User: The target is a bacterial DUF6398 domain-containing protein.

Target sequence: MAKPADEKVPQQMQAKFEKITKLTDAFCSQYLNAEYAQMSRQLAAALCRKRPSPLVSGQAKSWACGIVHALGMVNKFRVR

Starting nanobody: EVQLVESGGGLVQAGGSLRLSCVASGIAISDHYLAWYRQPPGNERDWVATITHHRTTYADSVKGRFTVSRDNAKNTLYLQMNSLEPEDTATYYCWDIDDGIWGQGTLVTVSS

A model of the two together, with the target as the first chain:
């Protein structure tokens, strides 16, 4: 399956992206929805594209948790 | 505590070969994605190669010359470097992608 352009990451960050998005996909599938899963992948990809990427440090699971949490805060605020 | 220790660096003439090792403790490397990076003197850290469960990928500048592998029984990641060039001079680091942990590095100097 081809990746959407907003989910593309540099080759050197592809493996970290996969580790993070495996966790966010699983969490969103179980507790949220496909829209949150897509937003989580998009945010993870944007972080991978930063120069330097902050994702070179810290555990994949900590980043996955932070990404989903940040999206929940933003969407809760915007929905209201 | 997760720890990564690189070794095998040294001085080598252009055209030569060198094999780097990264010994891990606190994790089983078979369960993790791992990478090699290098930092040339006075420059930023550059990606060299990544190994996952299913594939190995390489930076274009090292394809065909460098090979990454692992020995799960020894909990060790390797980087075989052949046809070395002066531009390969750098401190080489292994990276535990899952945990975001880096080793302290091993210096490779390639003389012309």
């Amino acid at each position: 399956m081809a990746k959407p352009a907003d989910e593309k990451v540099p080759q050197q960050m592809q493996a970290k992206f996969e580790k993070i998005t495996k966790l966010t996909d699983a969490f969103c599938s179980q507790y949220l929805n496909a829209e949150y899963a897509q937003m989580s992948r998009q945010l993870a990809a944007a972080l991978c594209r930063k120069r330097p990427s902050p994702l070179v440090s810290g555990q994949a699971k900590s980043w996955a948790c932070g990404i989903v949490h940040a999206l929940g805060m933003v969407n809760k605020f915007r929905v209201r | 505590e997760v720890q990564l220790v690189e070794s095998g660096g040294g001085l080598v003439q252009a055209g030569g070969s060198l094999r780097l090792s990264c010994v891990a403790s606190g994790i089983a490397i078979s369960d993790h994605y791992l990478a090699w990076y290098r930092q040339p003197p006075g420059n930023e850290r550059d990606w060299v190669a990544t190994i996952t469960h299913h594939r190995t990928t390489y930076a274009d500048s090292v394809k065909g010359r460098f090979t990454v592998s692992r020995d799960n029984a020894k909990n060790t990641l390797y980087l075989q470097m052949n046809s070395l060039e002066p531009e390969d001079t750098a401190t080489y680091y292994c990276w535990d992608i899952d945990d975001g942990i880096w080793g302290q590095g091993t210096l490779v100097t390639v003389s012309s």

Nothing here is measured; all structures and effects on binding are computed predictions.

Would you expect Y to E at position 33, with Y to S at position 58, to help this binder engage the target?

Model: No, the pair is predicted to hinder engagement, so the starting design remains the current lead. In CDR1, Y33 rests against the target's helical A15 and K19. E33 adds a salt bridge to K19 but gives up A15. Position 58, in CDR2, grazes target Q11 either way. Elsewhere, binder W95 loses target M13, while binder W102 settles against target V56.

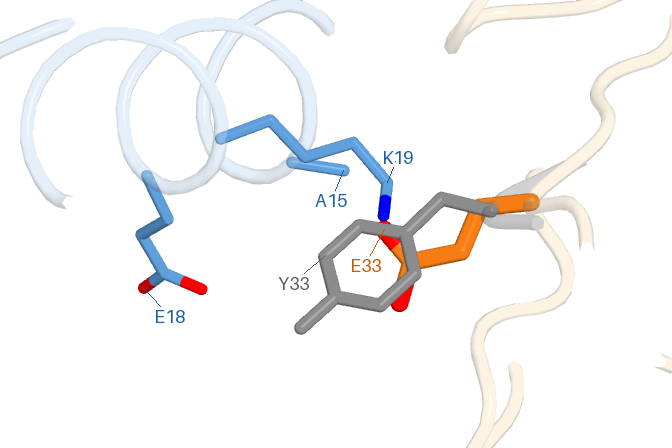
Y to E at position 33, with the old side chain gray, the new one orange, and target A15, E18 and K19 blue. In every panel, a dashed line is a polar contact in that particular model; some don't hold up in repeat predictions, and the text doesn't count them.

User: With Y to A at position 33 and W to Y at position 95, would the modelled binder lose grip?

Model: No, its predicted grip tightens, and this becomes the current lead. A33 only brushes target A15 and K19. In CDR3, Y95 keeps tryptophan's packing and backbone hydrogen bond with target V56 but sheds M13 and K16. Binder W102 loses its hydrogen bond to V56. These losses don't explain the gain, though smaller side chains may seat more easily.

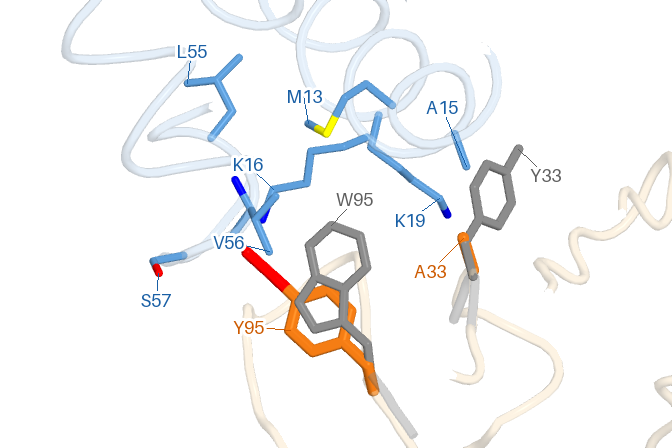
W to Y at position 95 and Y to A at position 33, with target M13, A15, K16, K19 and V56.

User: Is predicted binding diminished by D to S at position 99?

Model: Yes, it is predicted to fall sharply, so D99 stays. Either residue at this CDR3 site skims the target's loop at G58 and Q59, and binder Y95 even gains a hydrogen bond to target K16. The contacts don't account for the loss; perhaps aspartate's charge suits this lysine-bearing surface.

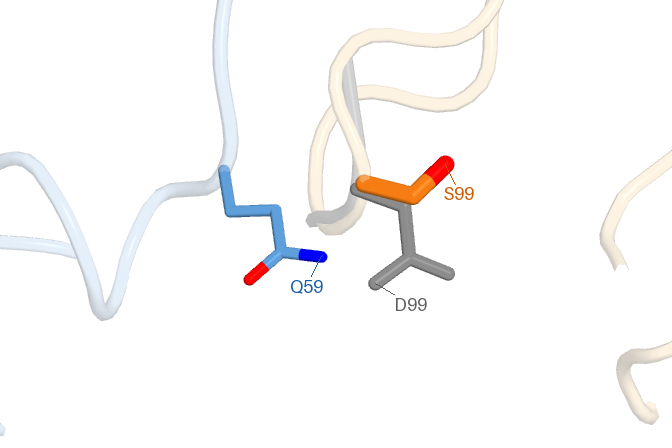
D to S at position 99, with target Q59.

User: Any predicted penalty from Y to W at position 95 with I to V at position 97?

Model: None to speak of, and no expected bonus either, so the current lead stands. W95 regains packing against target K16. In CDR3, V97 does what isoleucine does, lying against target A15 and K16 and hydrogen bonding to K16 through its own backbone. Binder D99 adds a hydrogen bond to target Q59, without net benefit.

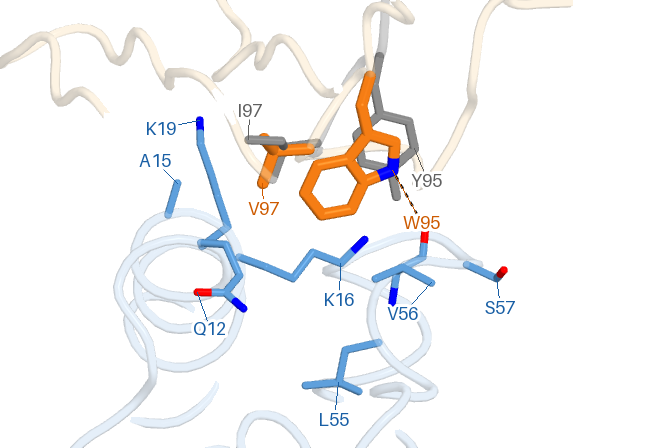
Y to W at position 95 and I to V at position 97, with target A15, K16 and V56.

User: With H to Y at position 54 and Y to G at position 58, is the variant expected to bind less well?

Model: No, it is predicted to bind about as well, and neither mutation is kept. Position 54, in CDR2, has no lasting target contact with either ring. Y58's backbone hydrogen bond to target Q11 becomes a glancing touch with glycine.

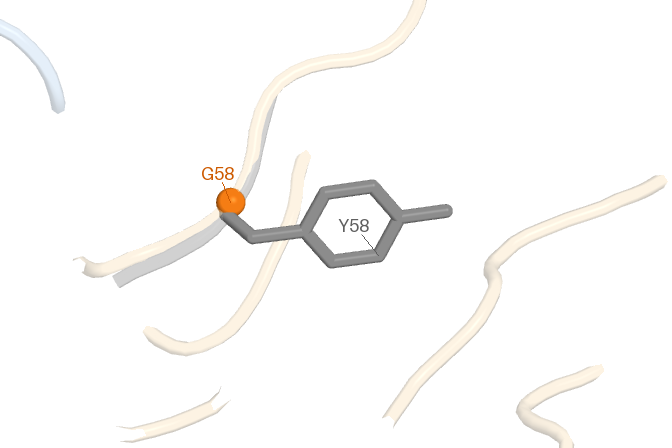
Y to G at position 58, with no target residue near enough to draw.

User: What's the computed effect of Y to G at position 58 alone?

Model: Neutral, as modelled, so the current lead is unchanged. The hydrogen bond to target Q11 again disappears, suggesting that neither it nor the tyrosine ring contributes much.

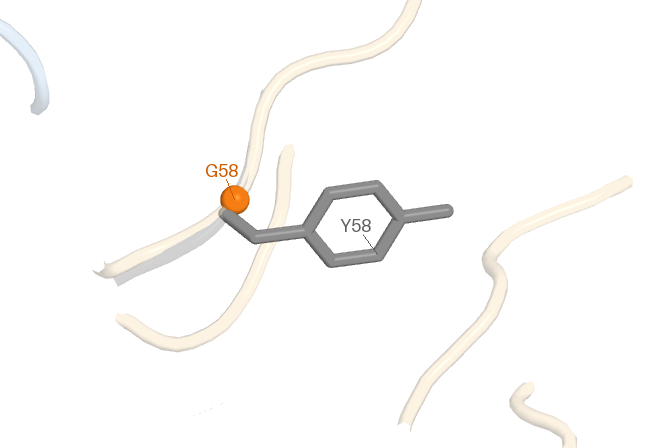
Y to G at position 58, with no target residue within drawing range.

User: Would you expect Y to G at position 58 plus D to S at position 99 to help engagement?

Model: No, predicted engagement weakens, and the pair is dropped. The binder's G58 merely grazes target Q11, while S99, like aspartate, skims target G58 and Q59. Since the glycine alone is neutral and the serine alone is harmful, losing D99 is the likely cause.

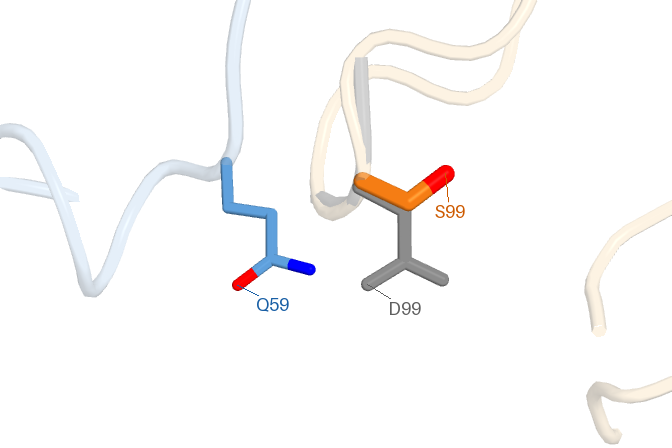
D to S at position 99, beside target Q59.

User: Would T to I at position 57 with I to M at position 97 loosen the modelled grip?

Model: Yes, the predicted grip loosens greatly, so neither is kept. In the current lead, T57 in CDR2 brushes target Q11, and I97 sits against target A15 and K16. The variant cannot be placed reliably, so its contacts are unknown. Longer methionine might crowd the helix, but this step doesn't separate the mutations.

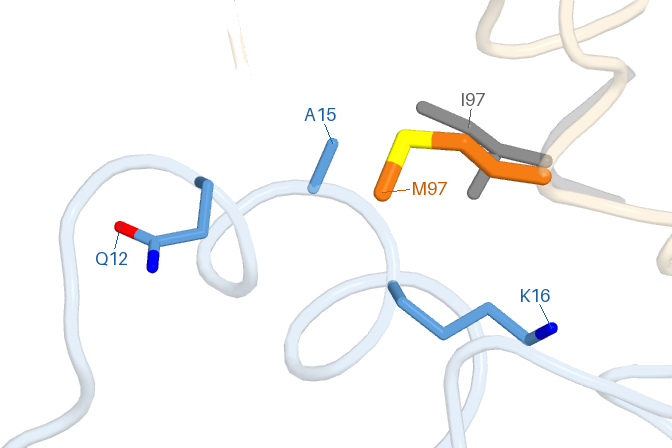
I to M at position 97, with target Q12, A15 and K16.

User: Is computed binding diminished by Y to R at position 58 with G to S at position 100?

Model: Yes, predicted binding is greatly diminished, and the current lead holds. Beforehand, Y58's backbone bonds to target Q11, and G100 in CDR3 lightly touches target K16, V56 and G58. No dependable arrangement emerges afterward. Glycine may allow a close approach or a backbone turn that serine disfavors, though arginine could also be responsible.

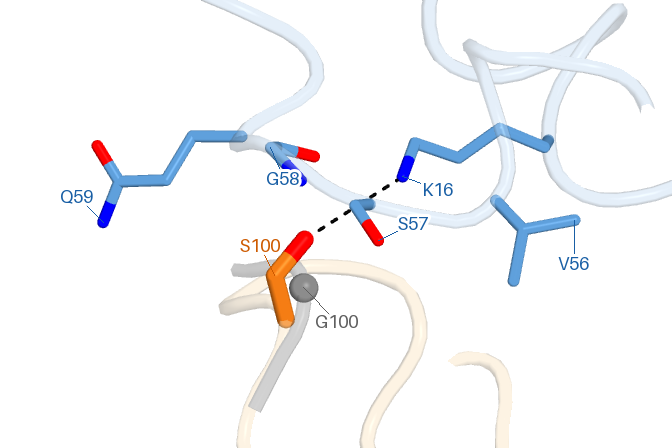
G to S at position 100, with target K16 and V56 through Q59.

User: Any expected penalty from Y to W at position 95 with G to N at position 100?

Model: Yes, a large predicted penalty, so both are discarded. Y95 ordinarily holds target V56, with G100 close by, but this variant's placement is uncertain. Because W95 is tolerated in earlier designs, suspicion falls on asparagine.

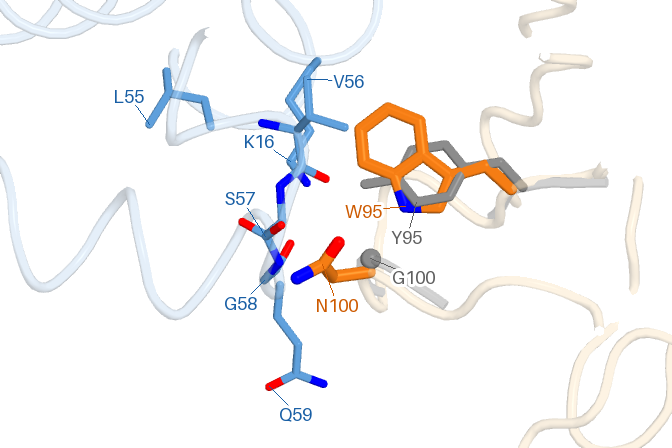
Y to W at position 95 and G to N at position 100, laid onto the earlier design's pose, with target K16, V56 and G58.

User: With D to Y at position 31 and A to I at position 33, is the variant expected to bind less well?

Model: Yes, far less well by prediction, and it is set aside. In the current lead's CDR1, D31's backbone hydrogen bonds to target K19, and A33 grazes A15 and K19. The variant has no trustworthy bound structure. Added bulk beside the helix or lost negative charge could each matter.

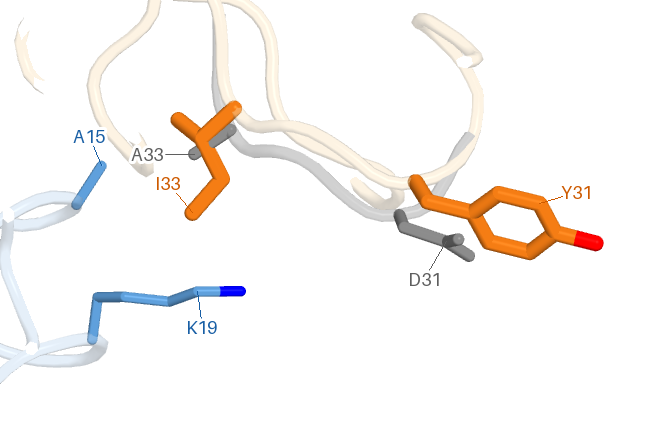
A to I at position 33 and D to Y at position 31, with target A15 and K19.

User: What's the computed effect of H to D at position 53 with Y to G at position 58?

Model: Positive, as modelled, and this becomes the current lead. Position 53, in CDR2, makes no stable target contact before or after, and glycine again gives up the bond to target Q11. Since that glycine alone is neutral, D53 probably supplies the gain, perhaps through longer-range attraction to the positively charged target.

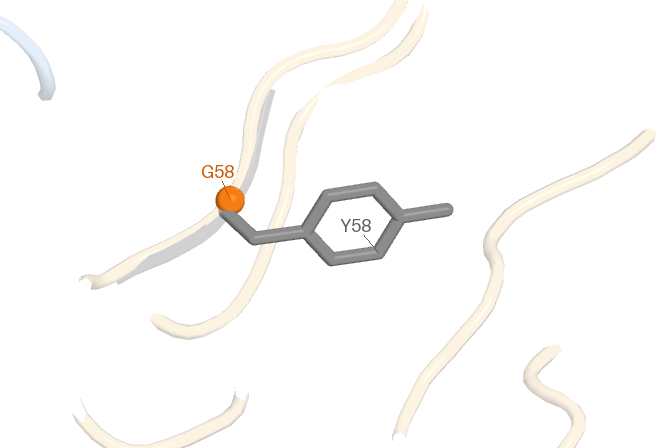
Y to G at position 58, with no target residue close enough to show.

User: Would you expect T to E at position 52 with G to Y at position 58 to help engagement?

Model: No, they are predicted to hinder it badly, so neither carries forward. T52 in CDR2 just brushes target A15. E52 forms a salt bridge with target K19 but also approaches target E18, where repulsion may outweigh that attraction. Position 58 grazes target Q11 either way, making glutamate the likelier cause.

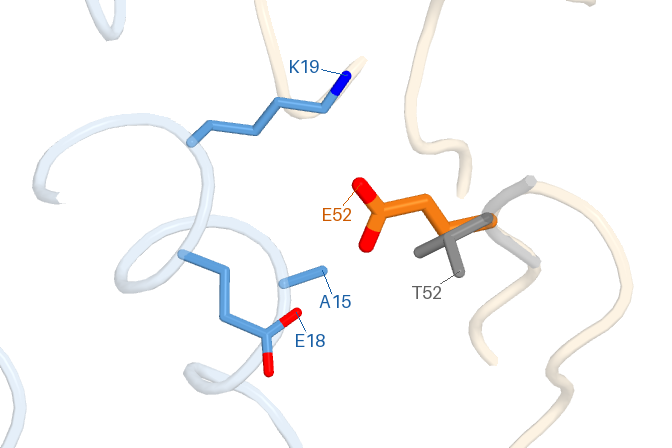
T to E at position 52, with target A15, E18 and K19.

User: Would I to V at position 97 alone loosen the modelled grip?

Model: No, the predicted grip tightens, and V97 joins the current lead. It preserves the packing against target A15 and K16 and the backbone hydrogen bond to K16, so the contacts don't explain the gain. Valine, one carbon smaller, may fit more comfortably here, although the earlier step pairing it with W95, in a different background, shows no benefit.

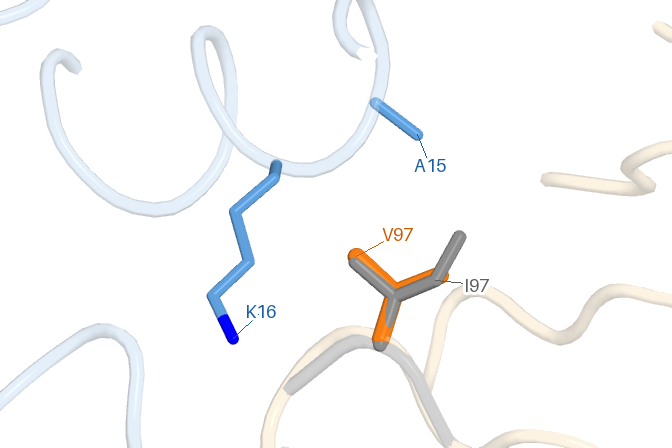
I to V at position 97, with target A15 and K16.

User: Is predicted binding diminished by Y to R at position 95 with G to D at position 100?

Model: Yes, it is predicted to drop steeply, so the current lead stays. R95 keeps the hydrogen bond to target V56's backbone but loses the ring's packing and brings positive charge near target K16. D100 goes beyond glycine's light touch, pressing against target S57 and G58 and bonding to the latter's backbone. Binder A33 gains packing against target K19, but V97 loses its A15 contact and K16 bond, suggesting that CDR3 is displaced.

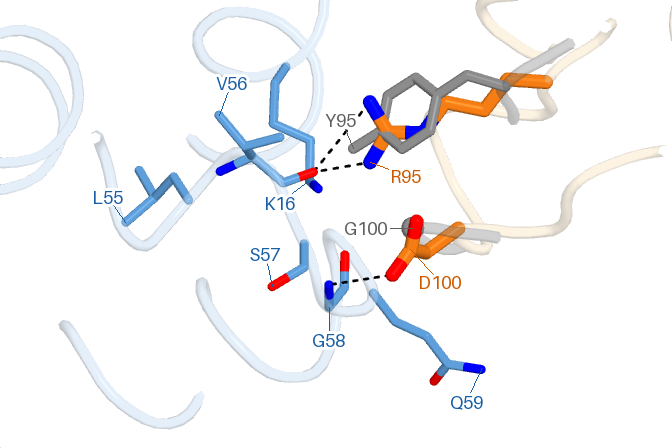
Y to R at position 95 and G to D at position 100, with target K16, V56, S57 and G58.

User: Any expected penalty from H to N at position 32 with V to A at position 97?

Model: Yes, a predicted penalty, and neither is adopted. Position 32, in CDR1, skims target K19 either way. A97 retains its contacts with target K16 but no longer reaches A15, so alanine is probably too small.

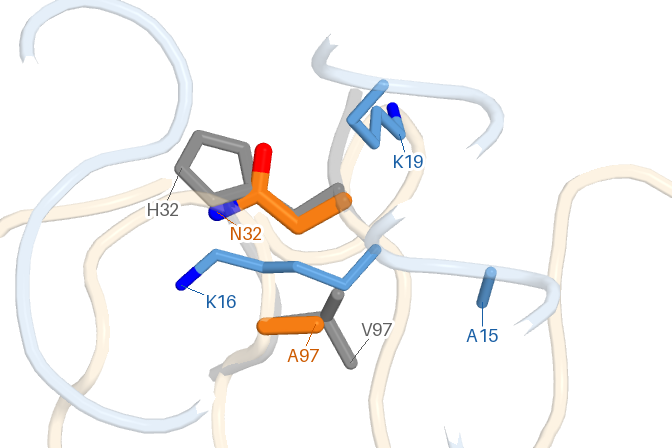
V to A at position 97 and H to N at position 32, with target A15, K16 and K19.

User: Which design is best overall, and what does this target want?

Model: The best carries A33, D53, G58, Y95 and V97. It is predicted to bind far better than the start, with a confidently modelled interface.

Final sequence: EVQLVESGGGLVQAGGSLRLSCVASGIAISDHALAWYRQPPGNERDWVATITDHRTTGADSVKGRFTVSRDNAKNTLYLQMNSLEPEDTATYYCYDVDDGIWGQGTLVTVSS

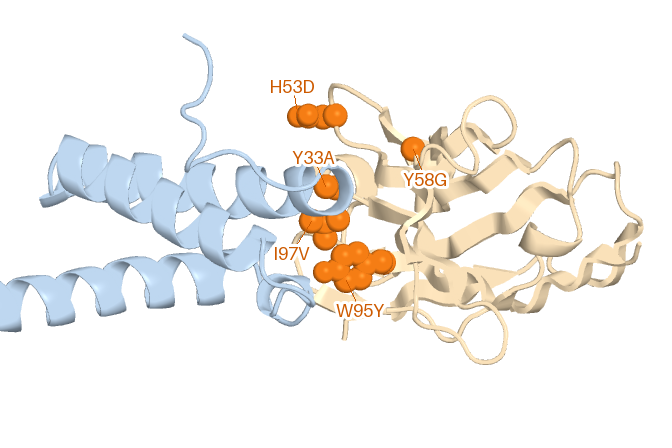
The whole final complex, with the target pale blue, the binder pale orange, and side chains that differ from the start as orange spheres.

The predictions favor a binder spanning the target's Q11 to K19 helix and its V56 to A60 stretch. Along the helix, framework W47 lies against Q11 and Q12, binder R55 forms a salt bridge with E18, and binder D31's backbone bonds to K19. Binder D98 links both regions, pairing with K19 and bonding backbone to backbone with A60. The binder's aromatic Y95 and W102 cover V56.

They also favor a compact, branched hydrophobic residue at binder position 97, and aspartate at 99 and probably 53, despite little direct contact. A small residue at 33, an aromatic at 95 and glycine at 100 look preferable, though those positions change only in paired mutations. Position 58 needs no side chain. The predictions argue against removing D99, crowding CDR3, or placing like charges beside target K16 or E18, even when new contacts come with the change.